# Substitutions in a minibinder against a Bacillales thioesterase domain-containing protein

Target, a thioesterase domain-containing protein from Bacillales: MELNKAKTSSTFIDYMGFTSTMTDKFELDLSLQQHLLQDDGTIHPGVFSTMIDISMGATISVETKSFATTINLNLSFFDLSPREHYQAETKILNQEGKYVTAEGMIFSQDGVLIAKGIGTFKATPIKKG

Starting binder: SEDLSGYQAAFTFFMKDKGIDYTLILYMDEESFRIKLESEDGTRYFSGDEAIKIRDAMYDLAKAQ

All structures and binding outcomes here were predicted by a model rather than measured.

## Phe33→Ile

The binder's Phe33, on its third strand, lay against target Ile126, Lys128 and Gly129, with a backbone hydrogen bond to Lys128. Isoleucine was predicted to strengthen binding greatly, and this mutant became the incumbent.

Ile33 touched only target Ile126. Elsewhere, binder Thr12 gained hydrogen bonds to target Ser9, and binder Phe13 reached target Met22. The smaller side chain may have let the first strand settle more closely.

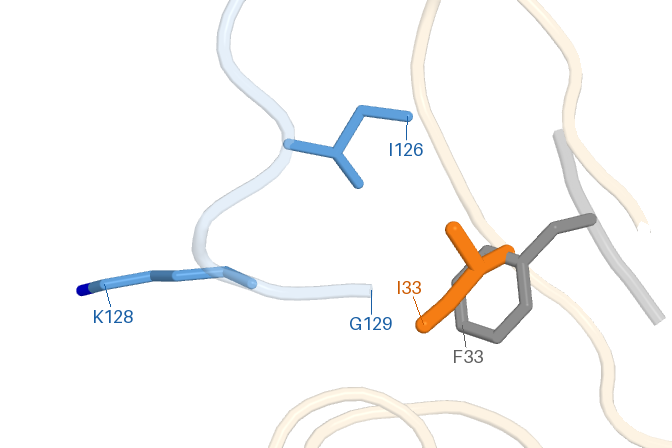
Phe33→Ile, with the old side chain gray, the new one orange, and target Ile126, Lys128 and Gly129 blue. These views use one predicted model apiece and draw its polar contacts as dashes; the text goes by what most predictions agree on, which may be fewer bonds.

## Phe14→Glu

On the binder's first strand, Phe14 rested against target Lys5 and Lys7. The glutamate mutant was a poorer predicted binder and was dropped.

Glu14 formed a salt bridge with target Lys7, but binder Ala10 and Thr12 lost hydrogen bonds to target Ser9. In this background, the charge pair apparently could not offset looser strand pairing.

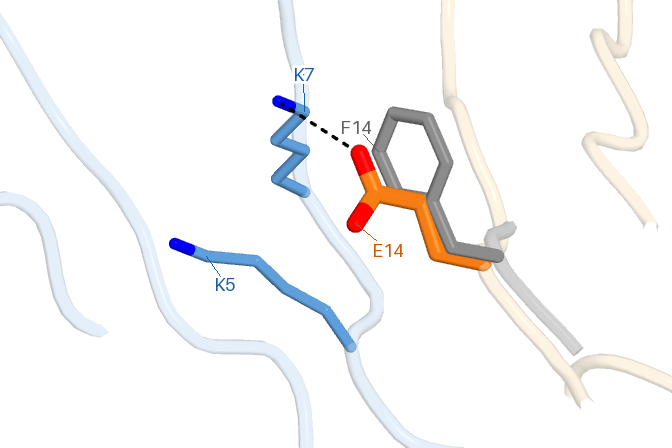
Phe14→Glu beside target Lys5 and Lys7.

## Ala10→Asn/Ile20→Lys

Binder Ala10 paired its backbone with target Ser9, while Ile20, on the binder's second strand, had no lasting target contact. Together the substitutions were predicted to weaken binding sharply.

Asn10 lost the pairing and Lys20 made no steady contact. Asparagine's low preference for strands may have contributed, though neither change was tested alone.

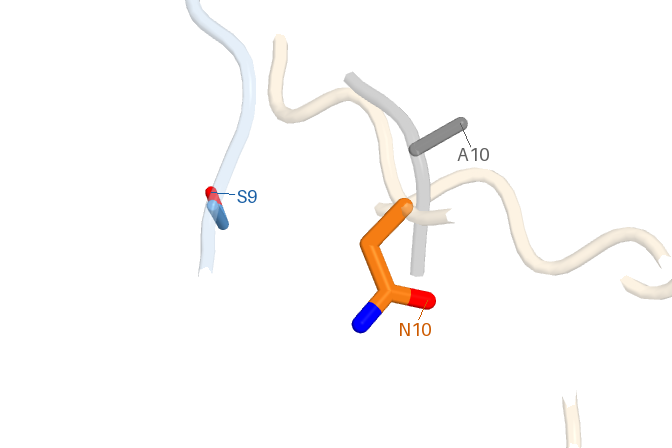
Ala10→Asn beside target Ser9.

## Glu30→Gln/Met58→Phe

The binder's loop residue Glu30 leaned on target Phe67, and its helix residue Met58 grazed target Leu3. This mutant was a much poorer predicted binder.

It could not be placed reliably on the target, leaving no contacts to explain the loss.

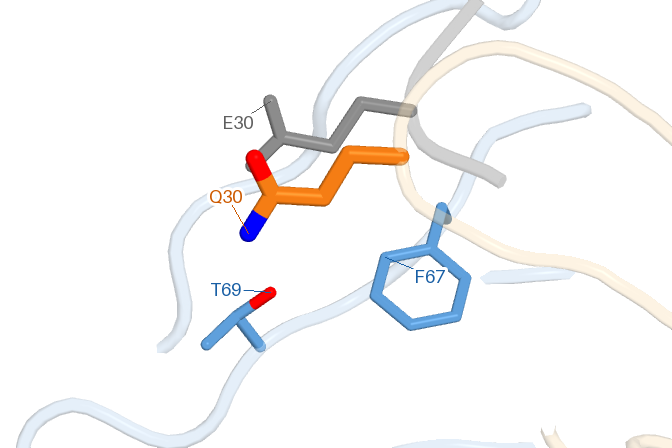
Glu30→Gln near target Phe67 and Thr69.

## Phe13→Trp/Asp17→Met

In the binder's first strand, Phe13 touched target Leu3, Ala6 and Met22, and Asp17 hydrogen-bonded to the backbone of target Met1. Replacing both was predicted to weaken binding.

Trp13 touched target Met1 and Leu3 but lost Ala6 and Met22, while Met17 made no lasting contact. The larger ring may have fitted less well, and methionine's side chain could not replace aspartate's hydrogen bond.

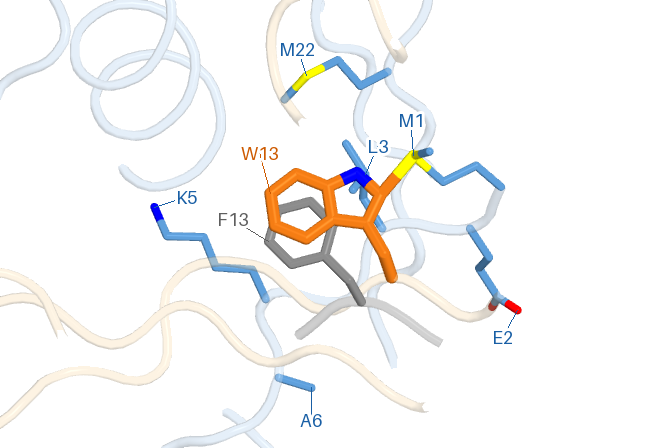
Phe13→Trp among target residues including Met1, Leu3, Ala6 and Met22.

## Asp29→Trp/Tyr59→Trp

Binder Asp29, on the second strand, only brushed target Phe67 and Ile126, while Tyr59 on the binder's helix met target Val62 and Lys65. The two tryptophans made a far poorer predicted binder.

No dependable complex emerged. Excess bulk at either position is a possible cause.

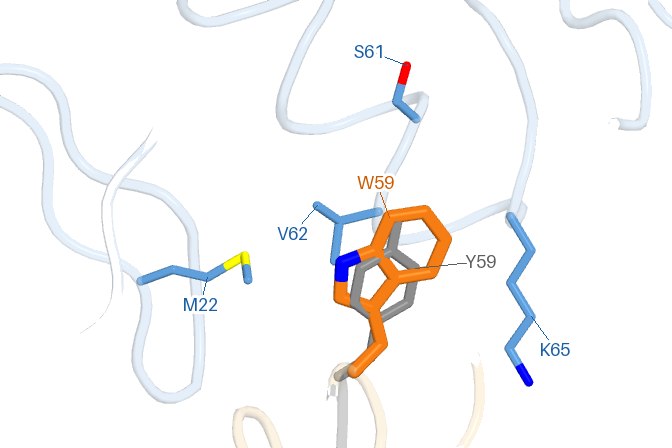
Tyr59→Trp near target Met22, Ser61, Val62 and Lys65.

## Glu30→Pro/Gln65→Asn

Binder Glu30 contacted target Phe67, and the binder's terminal Gln65 touched target Leu3 and hydrogen-bonded to its backbone. This pair was predicted to weaken binding greatly.

The binding arrangement became uncertain. Proline may have distorted the loop, or the shorter asparagine may have fallen short of its partner.

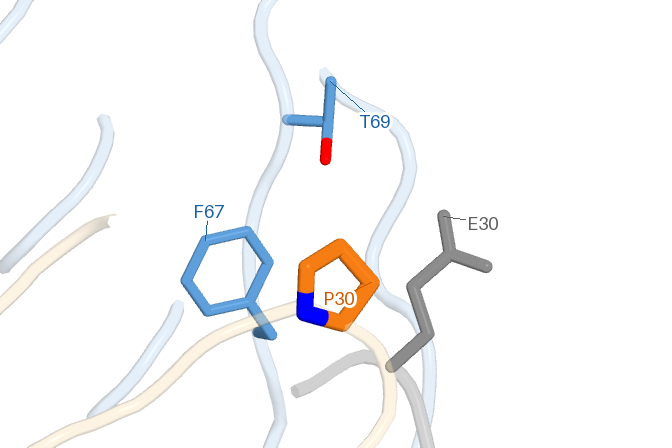
Glu30→Pro near target Phe67 and Thr69.

## Phe11→Trp/Lys63→Thr

The binder's first-strand Phe11 nestled among target Thr8, Met22, Ala58, Ser61 and Val62, and its helical Lys63 touched target Thr23 and Asp24. The mutant was a much poorer predicted binder than the incumbent.

Trp11 reached target Lys7 and Phe26 but left Ser61, Thr63 made only faint contacts, and binder Thr12 lost its hydrogen bonds to target Ser9. The bigger ring may have displaced the strand, although its effect was not isolated.

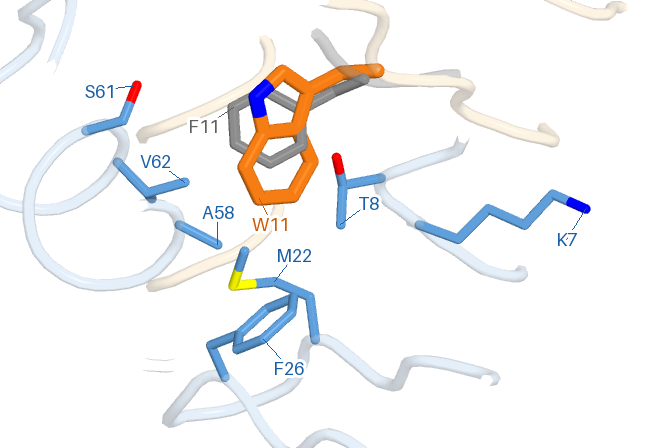
Phe11→Trp among target Lys7, Thr8, Met22, Phe26, Ala58, Ser61 and Val62.

## Glu30→Ala/Ile33→Trp

Binder Glu30 and Ile33 sat against target Phe67 and Ile126, respectively. Changing them to alanine and tryptophan was predicted to weaken binding severely.

The model found no convincing placement. Tryptophan may have crowded a position where isoleucine had outperformed phenylalanine, but removing the glutamate could also have mattered.

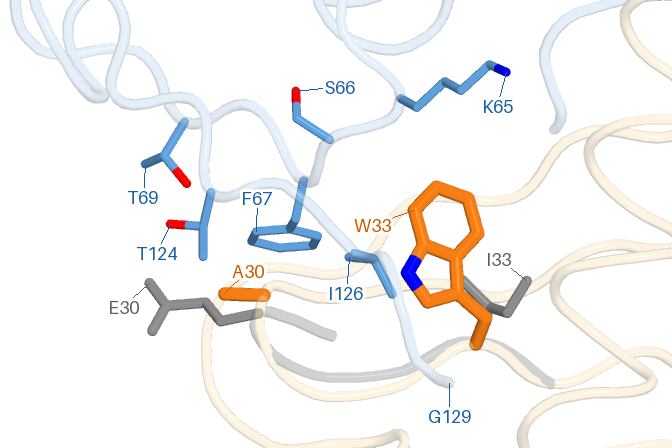
Glu30→Ala/Ile33→Trp laid onto the incumbent's pose, near target Phe67, Thr124 and Ile126.

## Asp29→Asn/Lys63→Glu

Binder Asp29 lay at the fringe of target Phe67 and Ile126, and binder Lys63 met target Thr23 and Asp24. The resulting mutant was a better predicted binder and became the incumbent.

Asn29 stayed peripheral, and binder Glu63 touched target Asp24. Binder Glu30 gained a salt bridge to target Lys122, and binder Tyr59 reached target Met22. Placing two acids together offers no obvious benefit, so the gain may have been indirect.

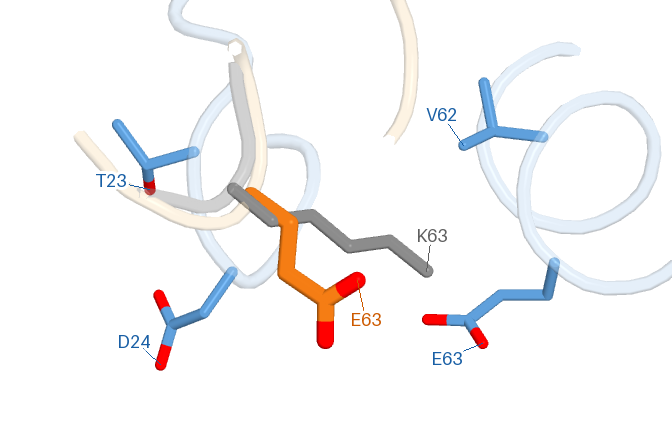
Binder Lys63→Glu near target Thr23, Asp24, Val62 and Glu63.

## Phe14→Glu/Met15→Leu

Binder Phe14 lay along target Lys5 and Lys7, and its neighbour Met15 touched target Met1 and Leu3. The pair was predicted to strengthen binding, and both substitutions were carried forward.

Glu14 kept the backbone pairing with target Asn4 and Lys5, this time without a salt bridge, and Leu15 kept methionine's partners. Binder Thr12 gained contact with target Lys7. Leucine may have suited this hydrophobic patch, since Glu14 alone had fared worse, but the incumbent had also changed in between.

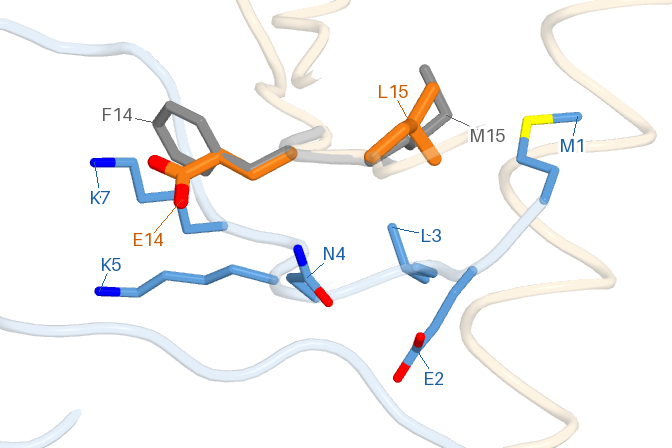
Phe14→Glu/Met15→Leu alongside target Met1 through Lys5, and Lys7.

## Arg55→Met

From the binder's helix, Arg55 hydrogen-bonded to the backbones of target Lys65 and Ile126. Methionine made a far poorer predicted binder.

No reliable complex was obtained. Arginine probably tied two target loops together through its guanidinium group, which methionine cannot imitate.

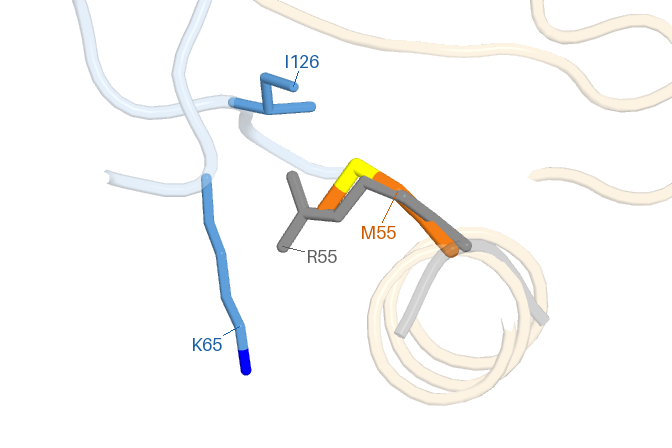
Arg55→Met near target Lys65 and Ile126.

## Ile52→Leu/Asp56→Ser

On the same helix, Ile52 supported the target's tail from Ile126 to Gly129, and Asp56 formed a salt bridge with target Lys65. These substitutions were predicted to weaken binding greatly.

The mutant's placement was unresolved. Serine lacks the charge for that bridge, and leucine branches differently from isoleucine, so either could have been responsible.

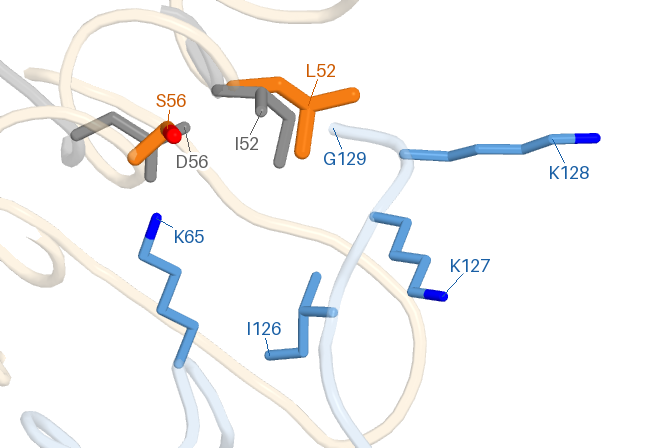
Ile52→Leu/Asp56→Ser laid onto the incumbent's pose, with target Lys65 and Ile126 through Gly129.

## Ala9→Met/Met28→Gln

The binder's first-strand Ala9 skimmed target Ser9 and Ser10, while its second-strand Met28 pressed against target Phe67. A much poorer predicted binder resulted.

Met9 found no steady partner, and binder Phe11 and Thr12 lost backbone hydrogen bonds to target Ser9. Gln28 still touched target Phe67, though a polar amide probably suited that ring less well.

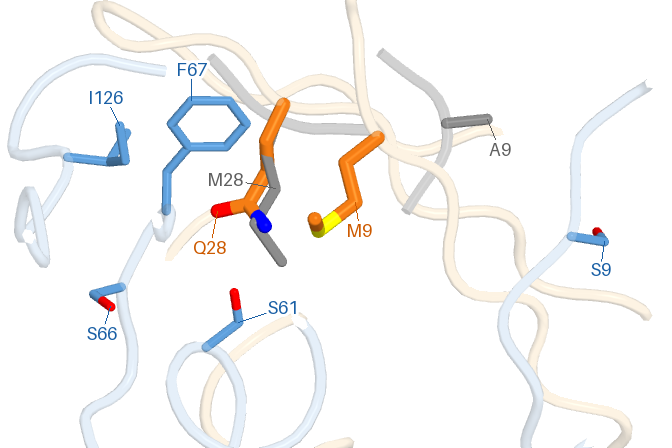
Ala9→Met/Met28→Gln near target Ser9, Phe67 and Ile126.

## Glu63→Arg/Gln65→Ile

Binder Glu63 touched target Asp24, and binder Gln65 hydrogen-bonded to the backbone of target Leu3. Exchanging both was predicted to weaken binding.

Arg63 made only glancing contacts despite the nearby acids. Ile65 touched target Leu3 and Thr23, but that packing may not have repaid the lost hydrogen bond. Binder Glu30 also lost its salt bridge.

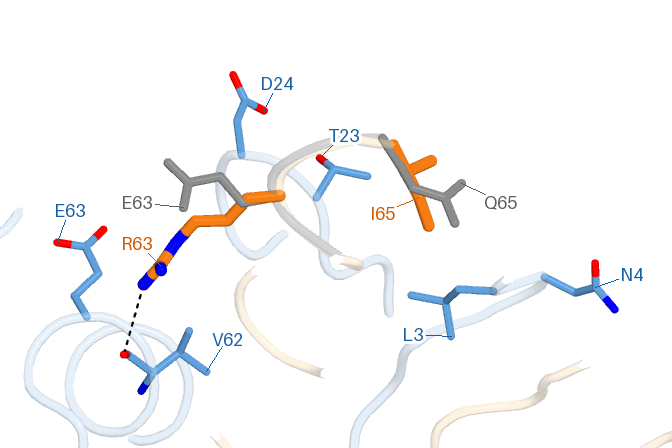
Binder Glu63→Arg/Gln65→Ile near target Leu3, Thr23, Asp24 and Glu63.

## Ala10→Tyr/Met28→Gly

Binder Ala10 paired with the backbone of target Ser9, and binder Met28 rested on target Phe67. Compared with the incumbent, this mutant was a far poorer predicted binder.

Tyr10 reached target Phe67 but lost the backbone pairing. Gly28 scarcely met that ring, and binder Gln8 lost it. The tyrosine apparently could not make up for these losses.

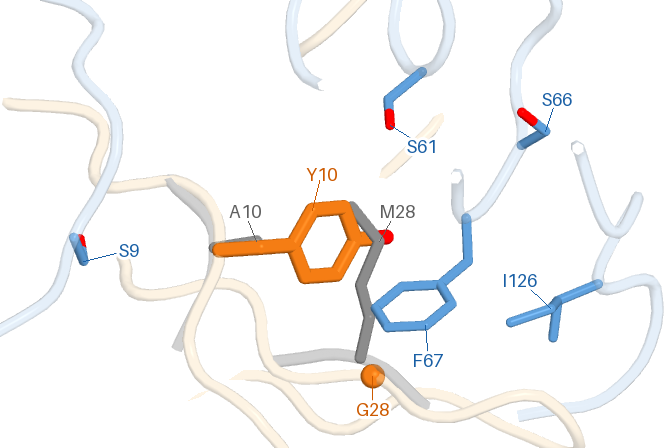
Ala10→Tyr/Met28→Gly near target Ser9, Ser61 and Phe67.

## The resulting design

The best design carried Phe14→Glu/Met15→Leu/Asp29→Asn/Phe33→Ile/Lys63→Glu. It was a far better predicted binder than the start, with a confidently modelled interface.

Its sequence: SEDLSGYQAAFTFELKDKGIDYTLILYMNEESIRIKLESEDGTRYFSGDEAIKIRDAMYDLAEAQ

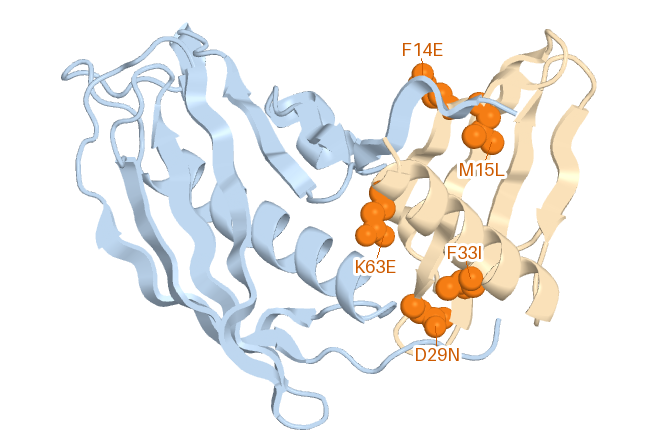
The final complex, with the target pale blue, the binder pale orange and side chains that differ from the start as orange spheres.

## What this target wants from a binder

The predictions favored a binder strand, positions 10 to 17, hydrogen-bonded along target Met1 to Ser9. It worked best with a small Ala10, phenylalanines at 11 and 13 against the hydrophobic surface around target Met22, an aliphatic Leu15 and a hydrogen-bonding Asp17.

Elsewhere on the binder, they favored Met28 and Glu30 against target Phe67, with the acid also reaching target Lys122, and isoleucines at 33 and 52 against target Ile126. Binder Arg55, Asp56 and Tyr59 offered target Lys65 a hydrogen bond donor, a negative charge and an aromatic ring, while binder Gln65 held the backbone of target Leu3. Single substitutions gave the clearest support for Ile33 and Arg55.

The predictions argued against loosening the strand pairing at target Ser9, introducing tryptophans at the interface, or replacing binder Met28 or Glu30. Most of those warnings came from paired substitutions, so each residue's share remains uncertain.